User: The target is a DUF4358 domain-containing protein from Clostridiales bacterium, possibly just one domain of it.

Target sequence: MKTTMKKVAAIVMVSAMALAMAACKKGAKKVSVDDFKKACEEVGLTVEDLGGGDGAKEQYEAKNADGSLEVTYVVAEKSDDAKKAFELSSKGTDSLEKLGADVKKSSGKLVVTMEDKIYAAAVYSGDMFLSISASADAEAVKTAKELASKLGI

Starting nanobody, numbered sequentially: QVQLQESGGGLVQAGGSLRLSCAASGSTSRIKYTGWYRQAPGKEREQVAGIFSNGLGLYADSVKGRFTISRDNDTVYLQMNSLKPEDTAVYYCAAYLRLLPYNSDGYVYWGQGTQVTVSS

Expert: Every structure and binding outcome here comes from prediction rather than measurement.

User: Binder P101 in CDR3 rests against target L88 and G92, and its backbone hydrogen-bonds to S89. Is the P101K variant a stronger binder?

Expert: No, it's predicted to be weaker. Lysine keeps a hydrogen bond to S89 but loses the packing, and the pose shifts. Proline's compact ring probably holds the loop against this helix.

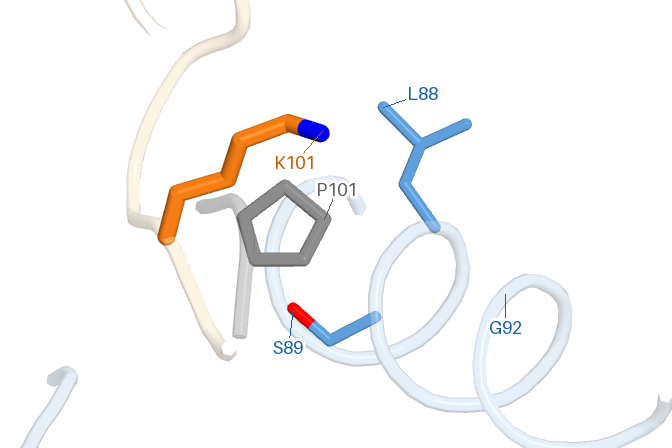
P101K beside target L88, S89 and G92, with the old side chain gray, the new one orange and target residues blue. Each close-up shows one of several predicted models, with close polar atoms joined by dashes; the description keeps to bonds found in a majority of the models.

User: Binder F52 in CDR2 packs against target I118, S135 and A136. How does F52V look for binding?

Expert: Poor; predicted binding deteriorates sharply. Of those partners, valine reaches only I118, and binder N54 loses its hydrogen bond to A136. Valine is hydrophobic but seems too small to span the patch.

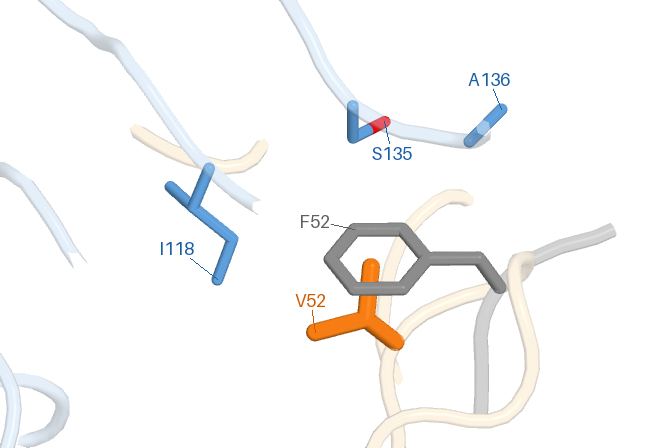
F52V with target I118, S135 and A136.

User: Binder K32 in CDR1 forms a salt bridge with target E70. Could K32F weaken the interaction?

Expert: Yes, it's predicted to weaken it greatly. No reliable pose emerges, so the new contacts are unknown. Phenylalanine cannot pair with a carboxylate, which suggests the charge matters.

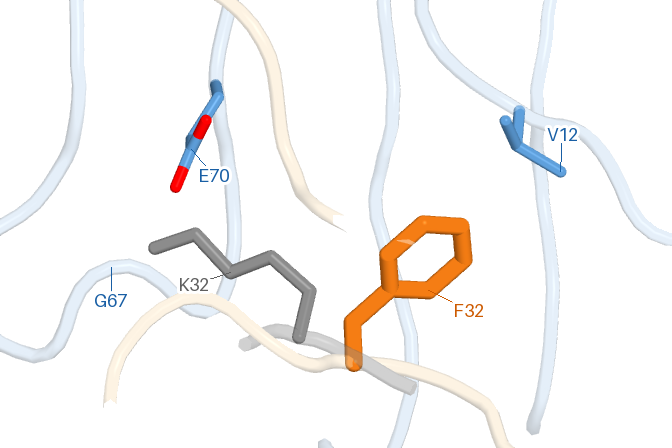
K32F near target G67 and E70.

User: Binder Y102 in CDR3 lies against target T72, A85 and F129. Can I order Y102L without worrying about losing binding?

Expert: No, predicted binding drops. Leucine keeps T72 and F129 but misses A85, and binder P101 loses its bond to the S89 backbone. The longer aromatic side chain probably fills this space better and steadies the loop.

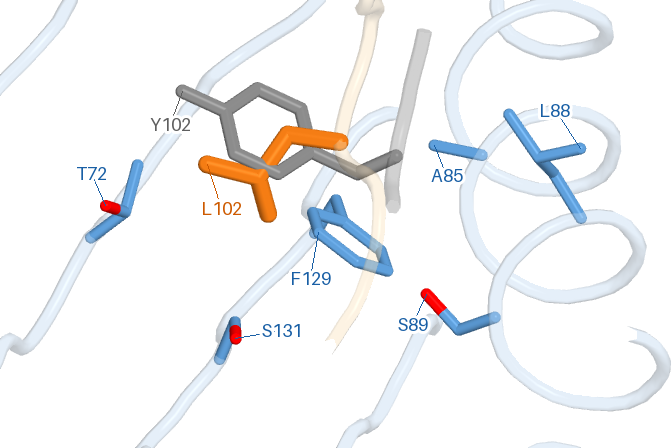
Y102L among target T72, A85 and F129.

User: Back to binder F52, which covers target I118, S135 and A136. Is the F52N variant a stronger binder?

Expert: No, it's predicted to be far weaker, and the model cannot place it with confidence. Taken with valine, this suggests the position needs both bulk and hydrophobicity.

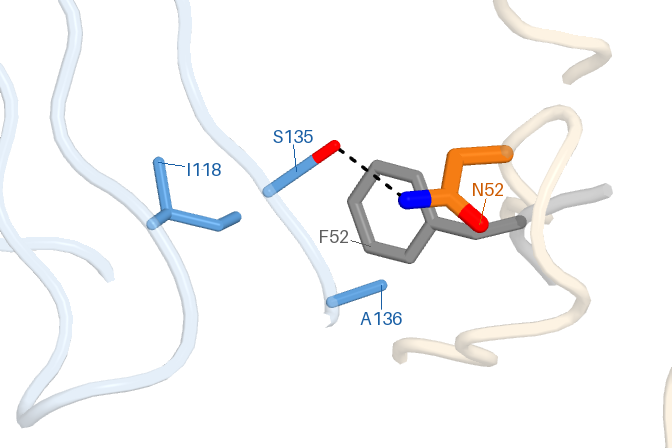
F52N with target I118, S135 and A136.

User: Binder L58 in CDR2 nestles against target L99 and M114. How does L58Y look for binding?

Expert: Poor; modelled binding declines. Tyrosine only grazes target L99, and binder Q47 loses its hydrogen bond to S95. A long, flat ring may fit these hydrophobic neighbors less well than leucine.

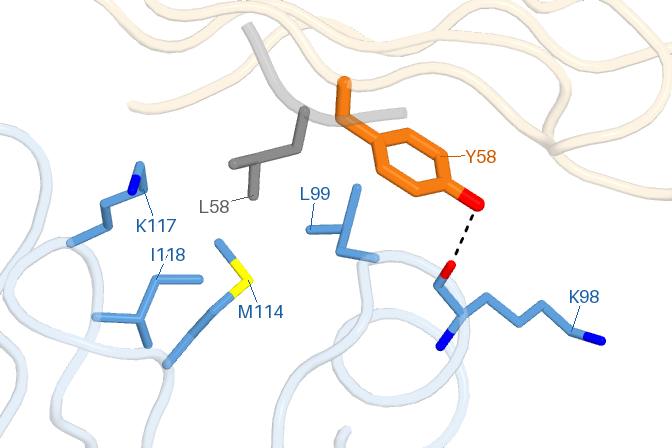
L58Y near target L99 and M114.

User: Could P101L, replacing the binder proline that sits on target L88, S89 and G92, weaken the interaction?

Expert: Yes, the prediction is that it does. Leucine just brushes target A85, S89 and F129, the hydrogen bonds to S89 disappear, and the pose moves. Hydrophobicity alone apparently cannot replace proline's shape and backbone constraint.

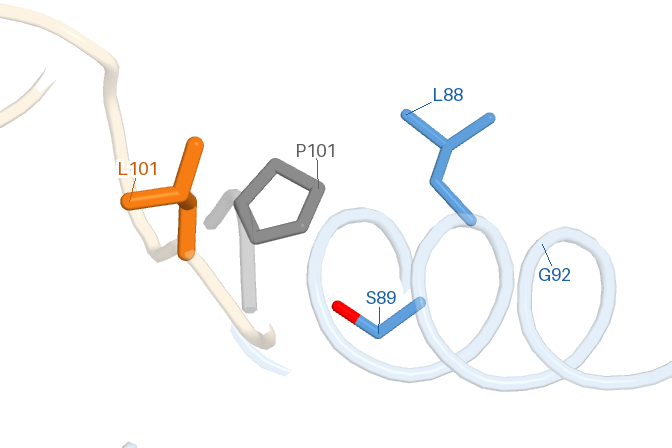
P101L beside target L88, S89 and G92.

User: Binder Y59 in CDR2 hardly contacts target L99. Can I order Y59N without losing binding?

Expert: Yes, predicted binding holds steady. Asparagine makes the same marginal contact, so this position probably contributes little. The edit isn't kept.

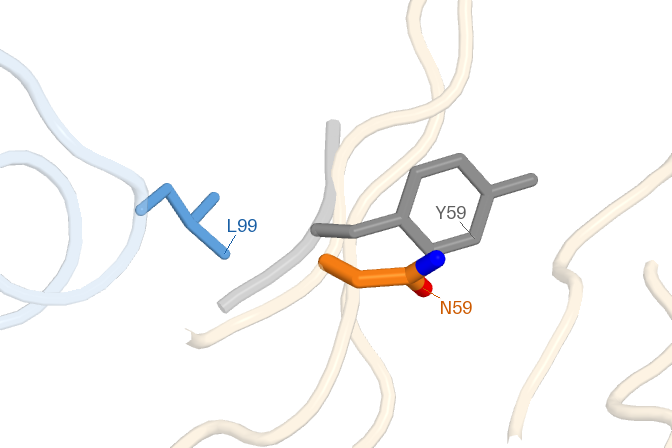
Y59N near target L99.

User: Y102S replaces the binder ring lying on target T72, A85 and F129. Is that variant a stronger binder?

Expert: No, it's expected to be weaker. Serine scarcely reaches A85 and F129, and binder P101 again loses its bond to the S89 backbone. As with leucine, lost bulk is the likely cause.

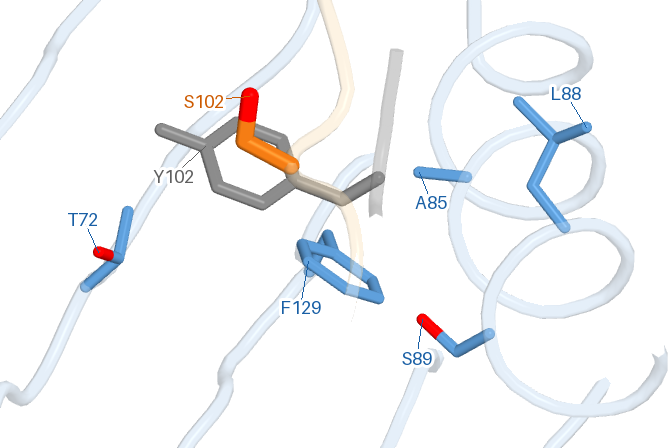
Y102S among target T72, A85 and F129.

User: Binder N103 in CDR3 only skims target L88. How does N103R look for binding?

Expert: Promising: predicted binding improves. Arginine reaches out to hydrogen-bond with the backbone of target D54, and its positive charge may suit that acidic neighborhood. This variant replaces the starting design as the running best.

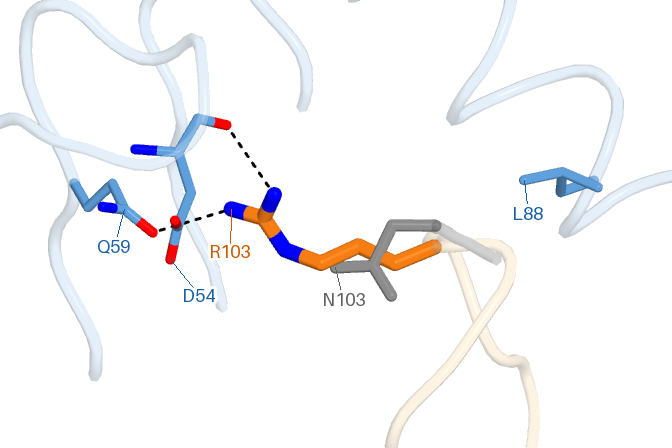
N103R with target D54, Q59 and L88.

User: Binder N54 in CDR2 touches target A136 and hydrogen-bonds to its backbone. Could adding N54K weaken the interaction?

Expert: Unlikely; it's predicted to strengthen it. Lysine gives up that hydrogen bond but packs against A136 and D137 and forms salt bridges with D66 and D137. Charge pairing with these target loops probably outweighs the loss. The running best is now N54K+N103R.

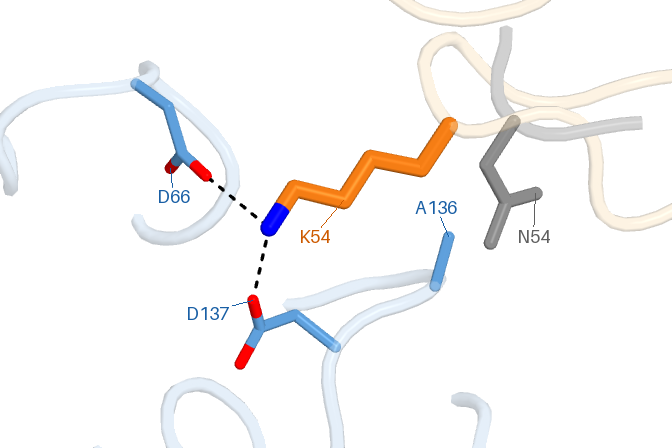
N54K with target D66, A136 and D137.

User: In the running best, binder R98 in CDR3 has a salt bridge to target E61 and a hydrogen bond to T72. Can I order R98N without losing binding?

Expert: Yes, modelled binding stays about level. Asparagine has no lasting target contact and the pose shifts, so the contacts don't explain this tolerance. R98 stays.

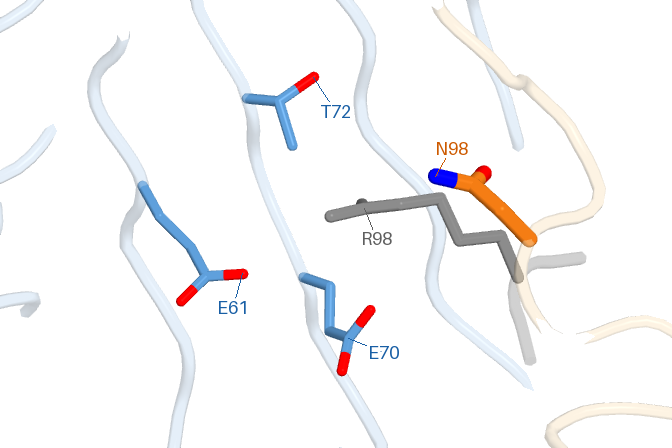
R98N near target E61, E70 and T72.

User: Binder L100 in CDR3 packs against target G92, T93 and A120. Is the L100N variant a stronger binder?

Expert: No, it's predicted to be much weaker. The pose shifts, leaving asparagine in faint contact with target Q59 and T72. Leucine probably anchors the loop between helix and strand, where a polar amide would be costly to bury.

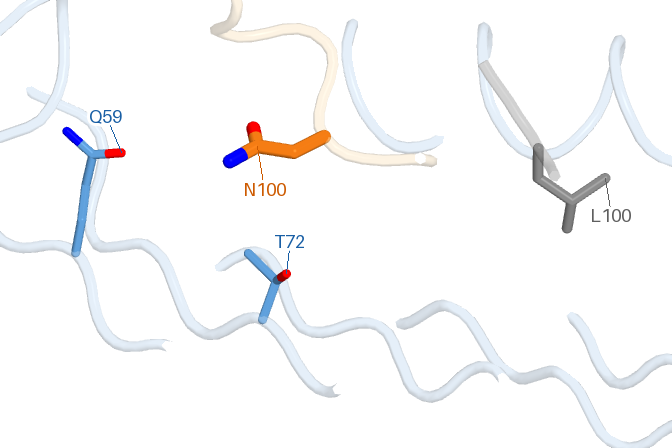
L100N near target Q59 and T72, with the old binder overlaid on the new pose.

User: In the running best, binder R103 only lightly touches target D54 and L88. How does R103T look for binding?

Expert: Poor; computed binding falls. Threonine keeps only a glancing contact with L88. Arginine's reach and charge may matter more than its light contacts suggest.

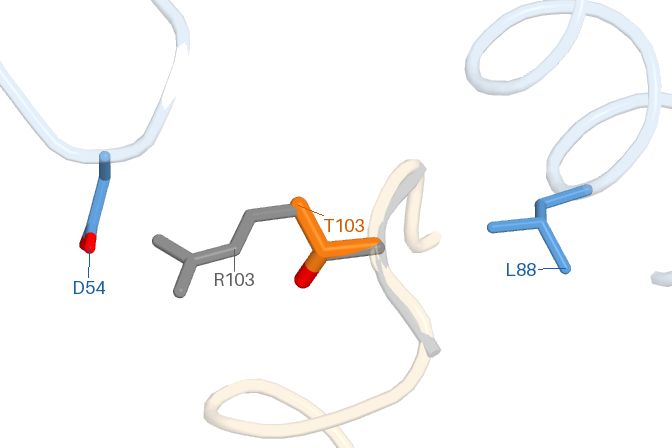
R103T near target D54 and L88.

User: Could R98Y, replacing the binder arginine bonded to target E61 and T72, weaken the interaction?

Expert: Unlikely; predicted binding stays similar. Tyrosine merely brushes target E70. With both replacements tolerated, arginine's bonds seem to bring little net benefit, though the running best keeps it.

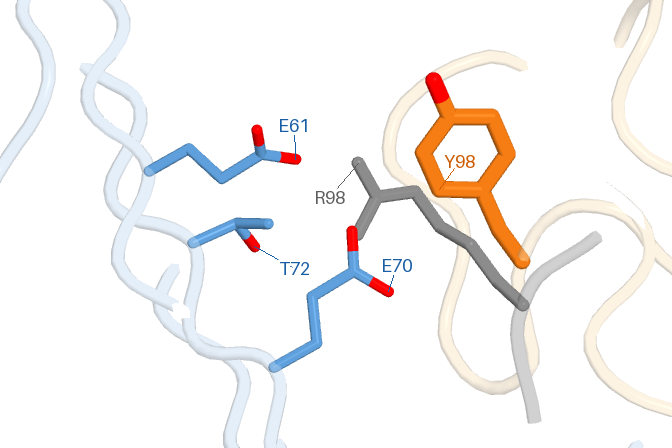
R98Y near target E61, E70 and T72.

User: What about binder R103 again, with its light touch on target D54 and L88? Can I order R103L without losing binding?

Expert: No, predicted binding drops steeply. Leucine finds no stable partner on the target. Asparagine, threonine and leucine all trail arginine, consistent with a preference for a long, positive side chain.

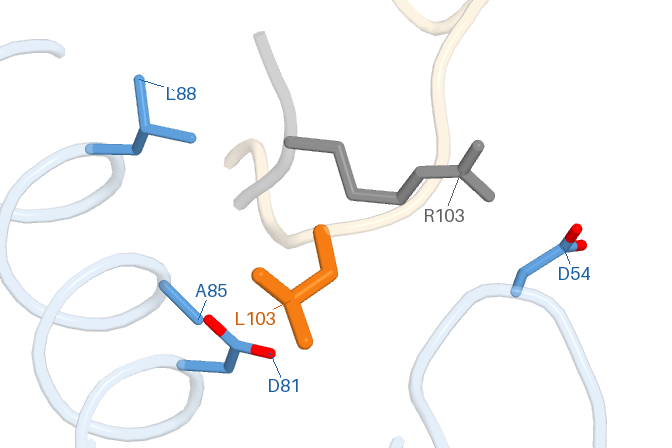
R103L near target D54, A85 and L88.

User: L58S changes the binder leucine resting on target L99 and M114. Is that variant a stronger binder?

Expert: No, it's far weaker in the prediction. Serine still contacts target L99 but loses M114. Since tyrosine also loses M114, the patch seems to prefer a medium-sized aliphatic side chain.

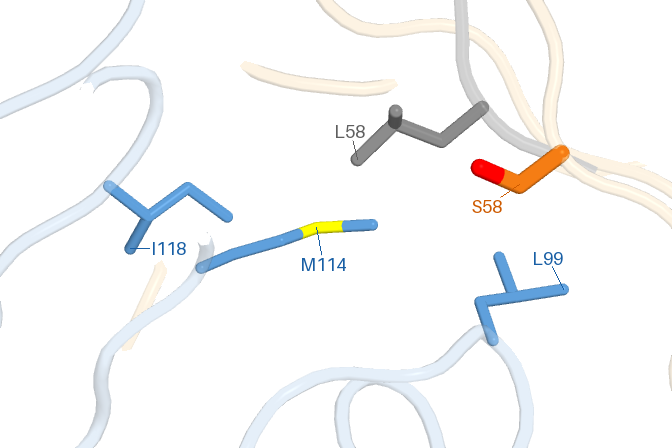
L58S near target L99, M114 and I118.

User: Binder Y96, at the base of CDR3, makes only slight contact with target S95. How does Y96H look for binding?

Expert: Promising: predicted binding improves, and the edit joins the running best. Histidine's contact with S95 is just as slight, so it doesn't explain the gain. The effect may be indirect: binder Y33 moves from target L99 to L96, while binder F52 trades S135 and A136 for target L96 and L99.

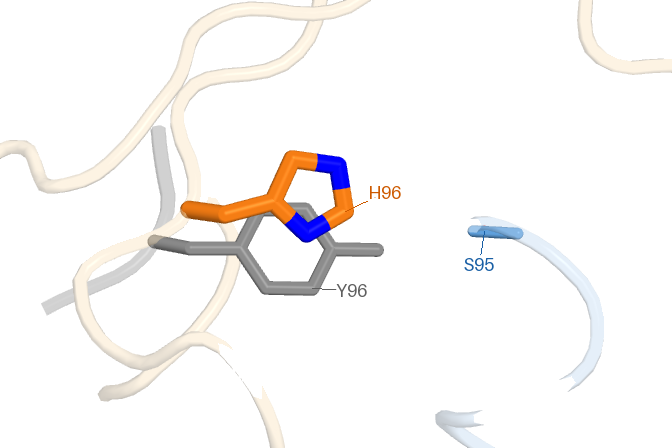
Y96H near target S95.

User: Which design is best overall?

Expert: N54K+Y96H+N103R, which is predicted to bind far better than the start, with a confidently modelled interface.

Final sequence: QVQLQESGGGLVQAGGSLRLSCAASGSTSRIKYTGWYRQAPGKEREQVAGIFSKGLGLYADSVKGRFTISRDNDTVYLQMNSLKPEDTAVYYCAAHLRLLPYRSDGYVYWGQGTQVTVSS

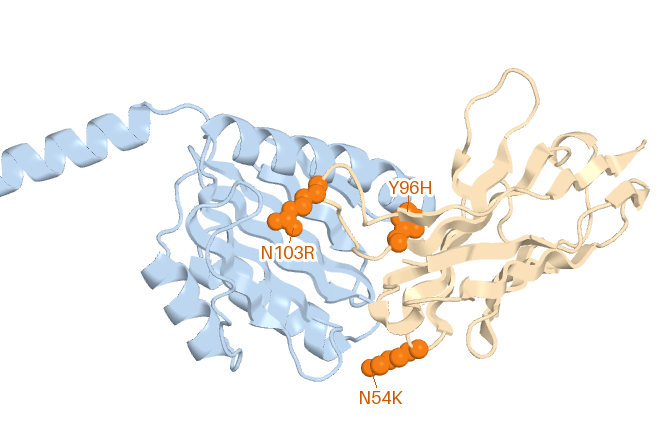
The whole final complex, with the target pale blue, the binder pale orange and side chains that differ from the start shown as orange spheres.

User: What does this target want from a binder?

Expert: The predictions favor a close-fitting hydrophobic center. In the final model, the binder's aromatic F52 covers target L96, L99 and I118, and its aliphatic L58 meets target L99 and M114. In CDR3, they favor leucine at 100 against target G92, T93 and A120, proline at 101 with its backbone bonded to S89, and a large aromatic at 102 against T72, A85 and F129.

Around that center, they favor long, positive side chains: binder K32 paired with target E70, K54 paired with D137, and R103, which ends up hydrogen-bonded to target Q59. Histidine is preferred over tyrosine at binder position 96, while 59 and 98 tolerate the changes tried.

The predictions argue against smaller or polar replacements at binder positions 52, 58, 100 and 102, tyrosine at 58, replacing P101, and removing the positive charge at 32 or 103.